# Mutating a nanobody against a Chryseobacterium DUF4348 protein

The target was a DUF4348 domain-containing protein from Chryseobacterium, and the binder was a nanobody of 116 residues. All structures and effects on binding described here were inferred by computation rather than measured.

Target sequence: MKTIFLFLLLISCNPEKKEVVQEDYSKLIEIALNICPEVEKYYHFEIEERRTINLLSGKNSPLIGTIMCFDYKVNYGKKYQNNNSTWIEIRNYKKISANEFYLLYKIENEGVFVETTIKNSDGKWRTDDCKISETKSK

Starting nanobody: EVQLVESGGGLVQAGGSLRLSCAASGSISSSDTMGWYRQAPGKQRVVVASIKKDTLYFYSNSVKGRFTISRDNAKNTVYLQMNSLKPEDTAVYYCWLRDSKRREYWGQGTQVTVSS

In silico complex, binder last:
Amino acid sequence: MKTIFLFLLLISCNPEKKEVVQEDYSKLIEIALNICPEVEKYYHFEIEERRTINLLSGKNSPLIGTIMCFDYKVNYGKKYQNNNSTWIEIRNYKKISANEFYLLYKIENEGVFVETTIKNSDGKWRTDDCKISETKSK
Amino acid sequence: EVQLVESGGGLVQAGGSLRLSCAASGSISSSDTMGWYRQAPGKQRVVVASIKKDTLYFYSNSVKGRFTISRDNAKNTVYLQMNSLKPEDTAVYYCWLRDSKRREYWGQGTQVTVSS
């Protein structure tokens, strides 16, 4: 009698789904979105619908992961479909060095551009250059 | 509710230094934004510097390289070290706090006067 010993191959098939490779831009963009104190009022977060924040995918936007805009998670959108929520668009960016990053973005609802350069020293991010400008006549 | 009390203002010669302090009382979180605004006579109150989460620092362009904001979370106190003072820095300086519910709190103000 031949005893066939069947070894069950434990297929450890926990296929990690391939994540989109993300640059360090996620952290830098999050910092730049949150560092200018006077910008928050342009989001109008007293309006509940404005607490839903959508980032327009733009031609010049980097791939970014999960980030926060103040207290609210940023969602990604391909097309502006809901004018009651917040929409932002990254208009330009530049990683000047490991410790220096430039961001220009628009708060679409308000027609407001925000421009800042953030700098790191000793693990602390700072800016002395928050420029807020409007695109529409008042 | 939050109360803010400034101290450390006064008269100083141009090129001199002052250190402002702001003690906060009430429900304070390290995630709250604290900072300093100033208002010169006949002008609007404008932001000077702010700190959030001890990692995010804002300075107005007019004070870059001269002013340093810091926070002692154990004392709920924010400081503004003002060096190389100019007559243009003459203003009432207000401590400011914005909490996570977007409520703003203001101190009474402290006068800083820089003589030439």

Residues are numbered sequentially along each chain, without an antibody numbering scheme. The target's site included a helical stretch bearing N34, I35, P37, E38 and E40, a strand running from K124 to R126, and neighboring loops. The nanobody's CDR2 paired with that strand through backbone hydrogen bonds, while its CDR3 arginines, R98 and R102, lay against the target's E40.

Each variant was built from and compared with the working design, the best obtained up to that point. All mutations were in the nanobody.

## T33R+F58A

T33 in CDR1 made no lasting contact, whereas F58 in CDR2 rested against the target's P37 and C130. With T33R+F58A, the nanobody was predicted to bind more avidly, and this variant became the working design.

R33 hydrogen-bonded to the backbone of the target's N34 and I35 and lay against P37. A58 only grazed the surface, and framework N61 gained hydrogen bonds to the target's D128 backbone. Arginine's reach or the removal of a bulky ring could each have helped.

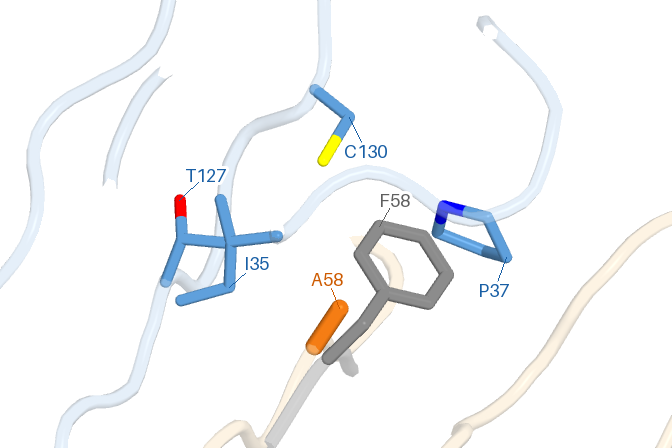
F58A is shown beside target I35, P37, T127 and C130, with the old side chain gray, the new one orange and the target's residues blue. In every panel, a dashed line is a polar contact in that particular model; the text follows the consensus of the predictions, so the two can differ.

## W96F+R102M

In CDR3, W96 touched the target's P37, while R102 lay against E40 and F45 and hydrogen-bonded to Y72. Introducing W96F+R102M was predicted to lower binding sharply, and the pair was discarded.

No reliable binding arrangement emerged. Methionine lacks the charged, hydrogen-bonding tip that suits this acidic patch, although the smaller ring at position 96 may also have mattered.

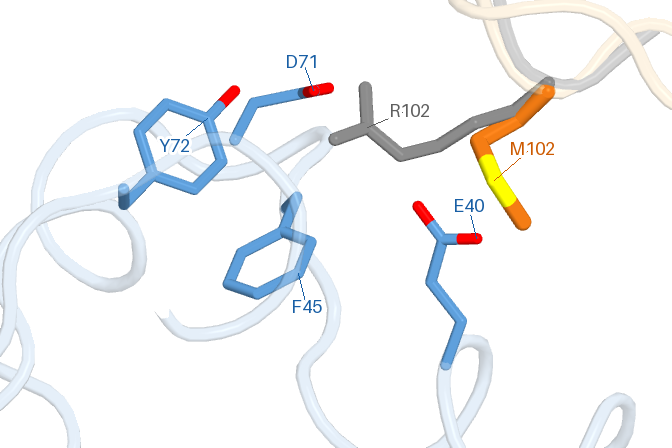
R102M is overlaid on the earlier design's pose near target E40, F45, D71 and Y72.

## R33Y+Y57W+Y59A

R33 held the backbone of the target's helix. In CDR2, Y57 lay along the target's K124 and R126 and Y59 against R126, while their backbones paired with W125 and T127. The predicted affinity conferred by R33Y+Y57W+Y59A trailed that of the working design by a wide margin, so none was kept.

The complex could not be modelled with confidence. Changing two side chains along the paired strand while replacing the arginine may have disturbed both attachments.

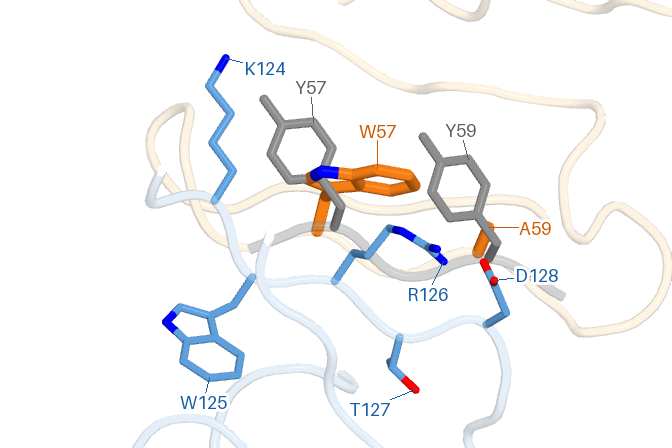
Y57W and Y59A are shown with target residues K124 through D128.

## R33T+Y57L

This variant restored threonine in place of the helix-binding R33 and replaced the Y57 ring that lay on the target's K124 and R126. For R33T+Y57L, predicted binding held about level, and the working design was unchanged.

T33 had no persistent partner, but L57 preserved the tyrosine's side-chain contacts and backbone bonds, and A58 settled against the target's I35. In this arrangement, neither the arginine nor an aromatic ring at position 57 appeared essential.

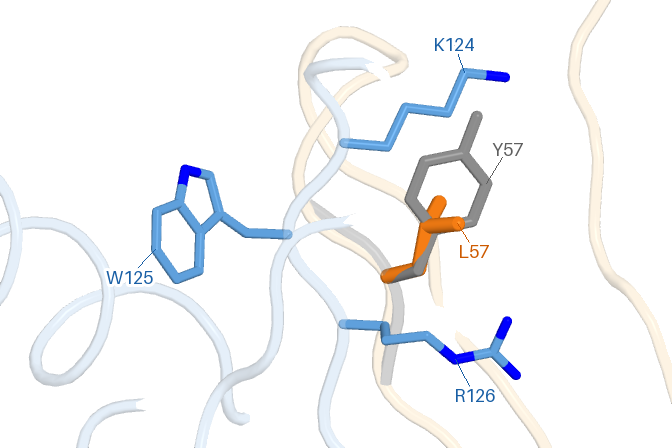
Y57L is shown beside target K124, W125 and R126.

## S50Y+Y57F

S50 in CDR2 touched the target's P37, and Y57 still ran along the target's strand. S50Y+Y57F was predicted to favor complex formation, and both mutations were carried forward.

The nanobody shifted on the target. Y50 lay against P37, while F57 kept the contact with K124 and the backbone bond to W125 but not those with R126 and T127. R33 left the helix backbone and P37 to hydrogen-bond with N34, touch F70 and form a salt bridge with D71. Aromatic rings pack well on proline, so Y50 may have encouraged the shift, though its effect was not isolated.

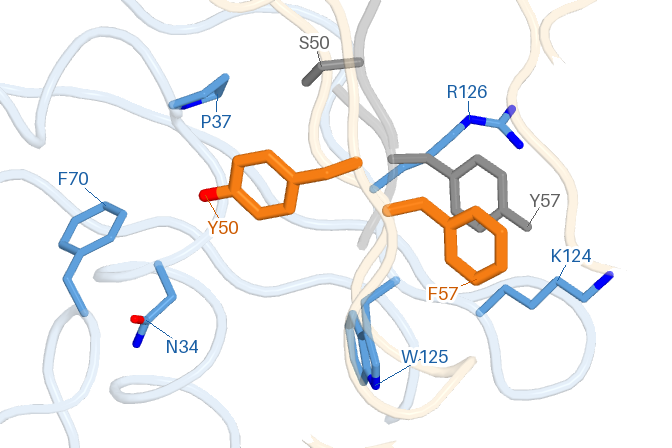
Y57F and S50Y are shown with target N34, P37, F70 and K124 through R126.

## L56N+F57A+R102L

L56 in CDR2 rested on the target's N34 and I35, and F57 on K124. R102 now formed salt bridges with the target's E40 and D71 and hydrogen bonds to Y72 and the F70 backbone. With L56N+F57A+R102L, the nanobody was expected to bind far less avidly, and the variant was set aside.

Its placement on the target was uncertain. The mutations removed both nonpolar surface and a charge complementary to the site, and either loss could have been responsible.

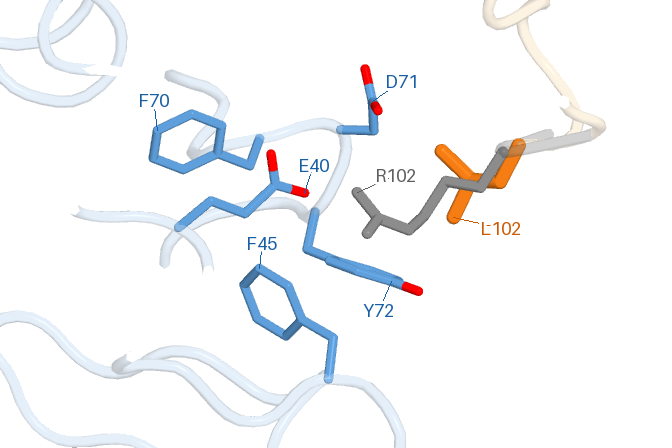
R102L is overlaid on the earlier design's pose among target E40, F45, F70, D71 and Y72.

## R33T+F57I

R33 engaged the target's N34, F70 and D71, while F57 lay against K124 and paired with W125. Introducing R33T+F57I greatly lowered predicted binding, so the working design stood.

No dependable complex was obtained. Threonine had been tolerated at position 33 before the shift, but the arginine may have become more important once it reached D71. The branched isoleucine may also have fitted poorly.

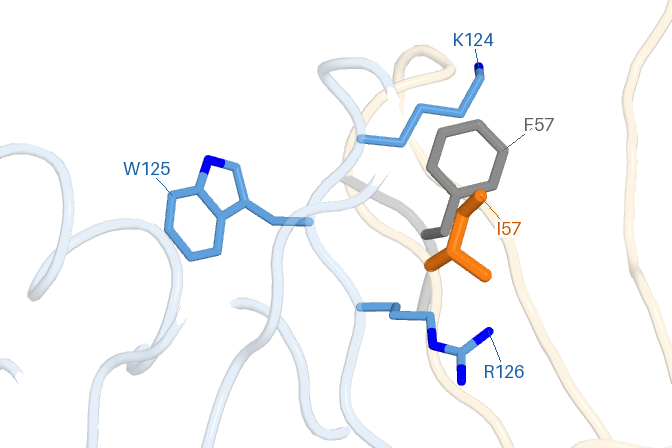
F57I is shown beside target K124, W125 and R126.

## T55I+R102Y

T55 in CDR2 made a backbone hydrogen bond with the target's W125, and R102 bridged E40 and D71. The computed affinity conferred by T55I+R102Y fell far below that of the working design, and neither mutation was retained.

The binding geometry was unresolved. Isoleucine can still make a backbone bond, whereas tyrosine cannot form salt bridges, which made R102Y the more obvious suspect without clearing T55I.

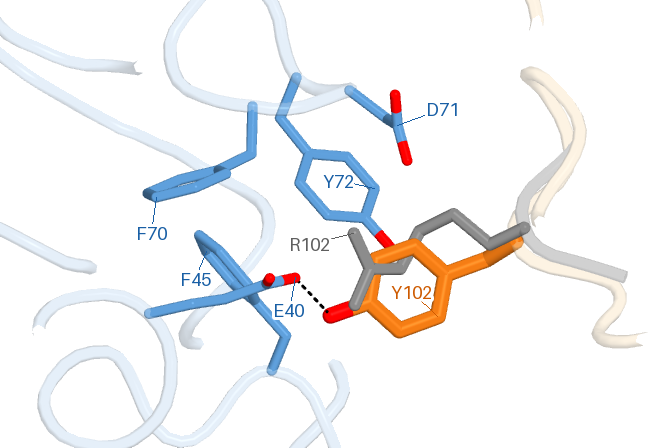
R102Y is shown among target E40, F45, F70, D71 and Y72.

## R33T+F57I+K101E

The substitutions at R33, by the target's D71, and F57, by its K124, were joined by one at K101, a CDR3 residue with no stable contact. For R33T+F57I+K101E, predicted binding worsened greatly, and the variant was dropped.

Again there was no trustworthy placement. R33T+F57I had already behaved this way, so the result showed only that K101E did not rescue the pair.

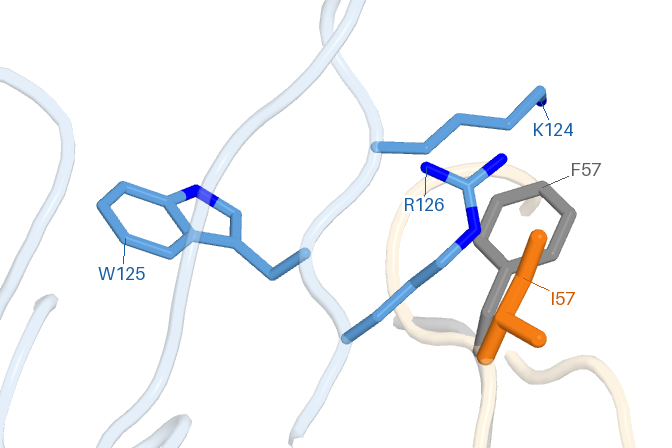
F57I is shown with target residues K124 through R126.

## D54I+F57L+Y59L

In CDR2, D54 brushed the target's G123 and K124, F57 rested on K124, and Y59 skimmed I35, P37 and E38. D54I+F57L+Y59L was predicted to disfavor complex formation strongly and was not adopted.

No convincing complex remained. Leucine had been accepted at position 57 before the shift, which suggested that either the altered geometry or the accompanying mutations mattered.

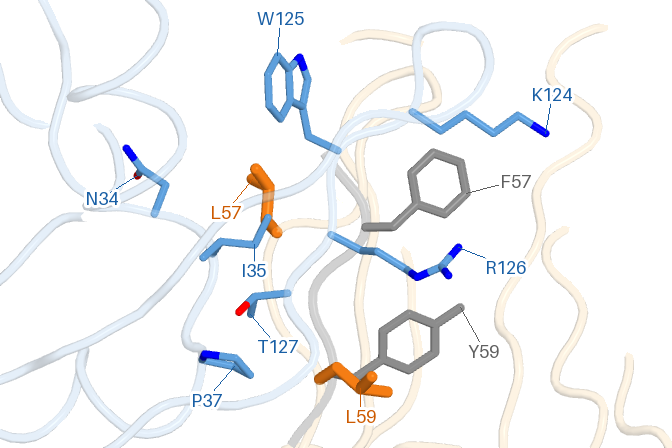
F57L and Y59L are overlaid on the earlier design's pose near target N34, I35, P37 and K124 through T127.

## D54E+Y59L

This variant left F57 in place and altered D54 and Y59, which only lightly touched the target's strand and helix, respectively. With D54E+Y59L, modelled binding was far less avid, and the working design was retained.

The nanobody found no well-defined position, which the slight original contacts did not explain. Because D54E preserved the charge, suspicion fell on Y59L, perhaps through an effect on the shape of CDR2.

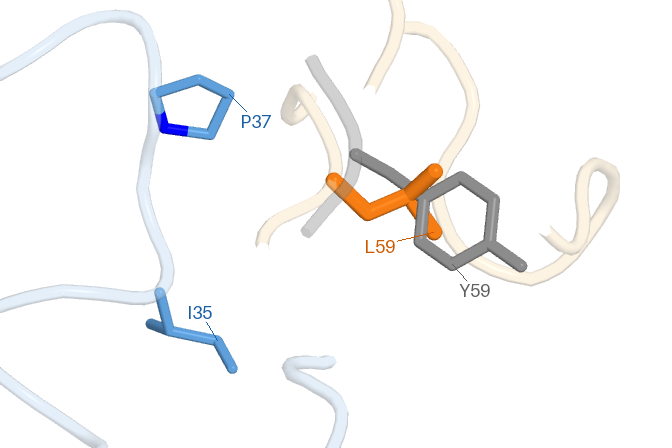
Y59L is shown beside target I35 and P37.

## Y50D+Y59D

Y50 lay against the target's P37, with Y59 at the fringe of the same helix. Introducing Y50D+Y59D was expected to lower binding substantially, and both mutations were discarded.

Here the new contacts could be read. D50 still touched P37, while D59 paired with the target's T127 backbone and lay against D128. R33 lost its hydrogen bond to N34 and gained a salt bridge with E40, and framework N61 and K64 lost contacts with the target's E38 and T127. Exchanging aromatic surface for negative charge probably suited this acidic region poorly.

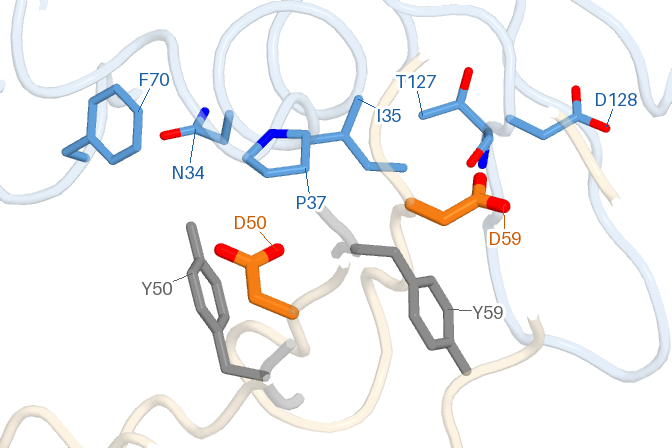
Y50D and Y59D are shown with target N34, I35, P37, F70, T127 and D128.

## L56V+Y59L

L56 rested on the target's N34 and I35, and Y59 grazed I35, P37 and E38. The affinity predicted for L56V+Y59L lagged far behind that of the working design, which stayed in place.

The complex was again poorly defined. Valine may have been too short to reach the helix, but Y59L had now appeared in three much weaker predictions with different partners and remained a plausible common cause.

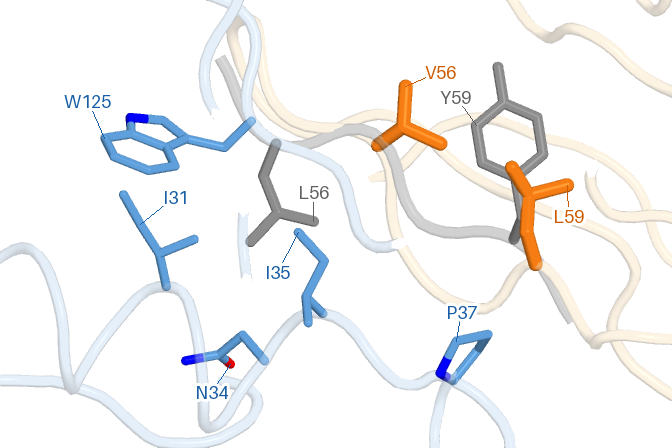
Y59L and L56V are overlaid on the earlier design's pose near target I31, N34, I35, P37 and W125.

## R33T+R102Y

Both arginines formed salt bridges with the target's D71, and R102 also reached E40 and Y72. For R33T+R102Y, computed binding deteriorated markedly, and the pair was rejected.

No credible arrangement was found. Removing both positive charges probably left the acidic patch poorly complemented, although their separate contributions were unknown.

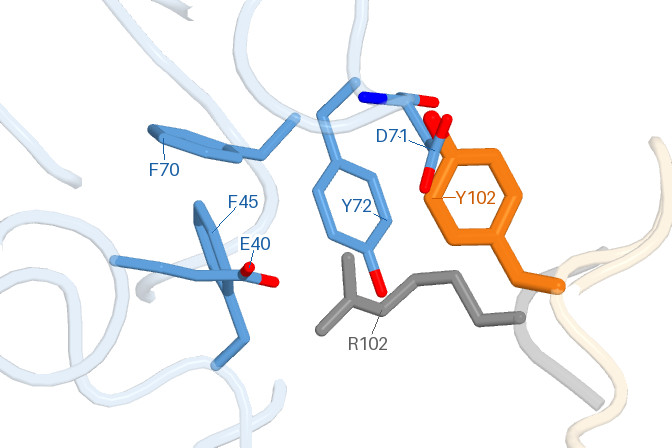
R102Y is shown beside target E40, F45, F70, D71 and Y72.

## K53G+T55S+K101G

K53 in CDR2 and K101 in CDR3 had no persistent partners, while T55 paired with the target's W125 backbone. K53G+T55S+K101G was predicted to favor complex formation, and this variant became the working design.

Neither glycine made a lasting contact, and S55 preserved the backbone bond. R98 and R102 actually lost their salt bridges with the target's D71, so the contacts did not explain the gain. The smaller residues may have let the loops settle more comfortably.

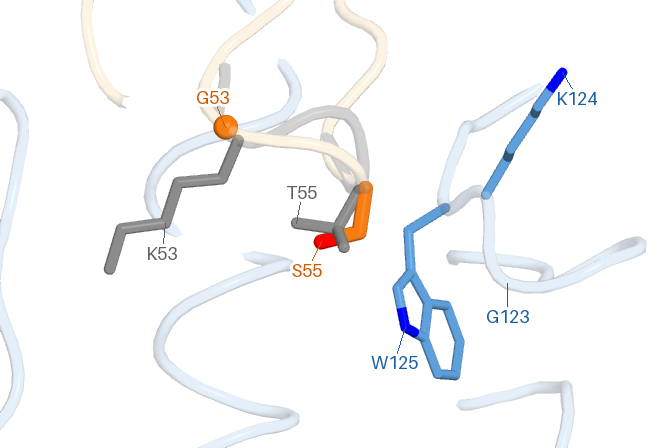
T55S and K53G are shown beside target G123, K124 and W125.

## S55D+F57E

S55 and F57 both made backbone bonds to the target's W125, and F57 also touched K124. With S55D+F57E, the nanobody was predicted to bind about as before, so the mutations were not carried forward.

Both backbone bonds survived. D55 formed a salt bridge with the target's K27 and touched W125, while E57 lay along K124 and formed a salt bridge with R126. This basic edge accommodated acidic side chains, but the cost of stripping water from the charges and losing the ring may have offset the new pairings.

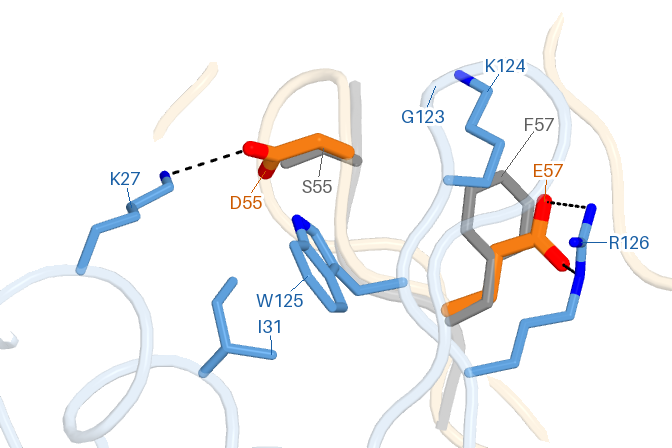
F57E and S55D are shown with target K27, I31 and G123 through R126.

## What the predictions favored for this target

The best design carried T33R+S50Y+K53G+T55S+Y57F+F58A+K101G. Its interface was modelled with confidence, and its predicted binding far exceeded that of the starting nanobody.

Final nanobody: EVQLVESGGGLVQAGGSLRLSCAASGSISSSDRMGWYRQAPGKQRVVVAYIKGDSLFAYSNSVKGRFTISRDNAKNTVYLQMNSLKPEDTAVYYCWLRDSGRREYWGQGTQVTVSS

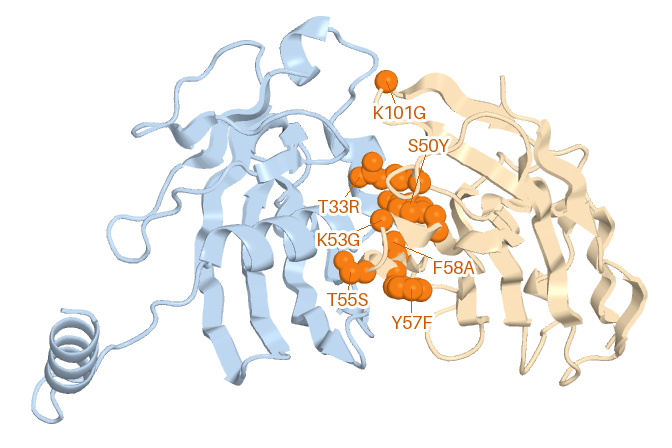
The whole final complex is shown with the target pale blue, the nanobody pale orange and the side chains that differ from the start as orange spheres.

The predictions favored positive charge facing the target's acidic patch, with nanobody R33 reaching D71 and R98 and R102 reaching E40. Against the target's helix, they favored nonpolar surface: nanobody V47, Y50 and the small A58 around P37, and L56 on N34 and I35. Framework N61 and K64 extended the interface to the target's loop from T127 to C130.

At the target's strand, the recurring feature was backbone pairing of nanobody positions 55 and 57 with W125. The best design used serine and phenylalanine there, although an acidic pair was tolerated without predicted gain. Away from the contacts, it had glycine at positions 53 and 101.

The predictions argued against replacing R102, removing R33 once it reached the target's D71, replacing Y59 despite its light contact, and placing acids at positions 50 and 59 together. Because every variant combined mutations, these preferences were inferred from combinations and were not established for any single residue.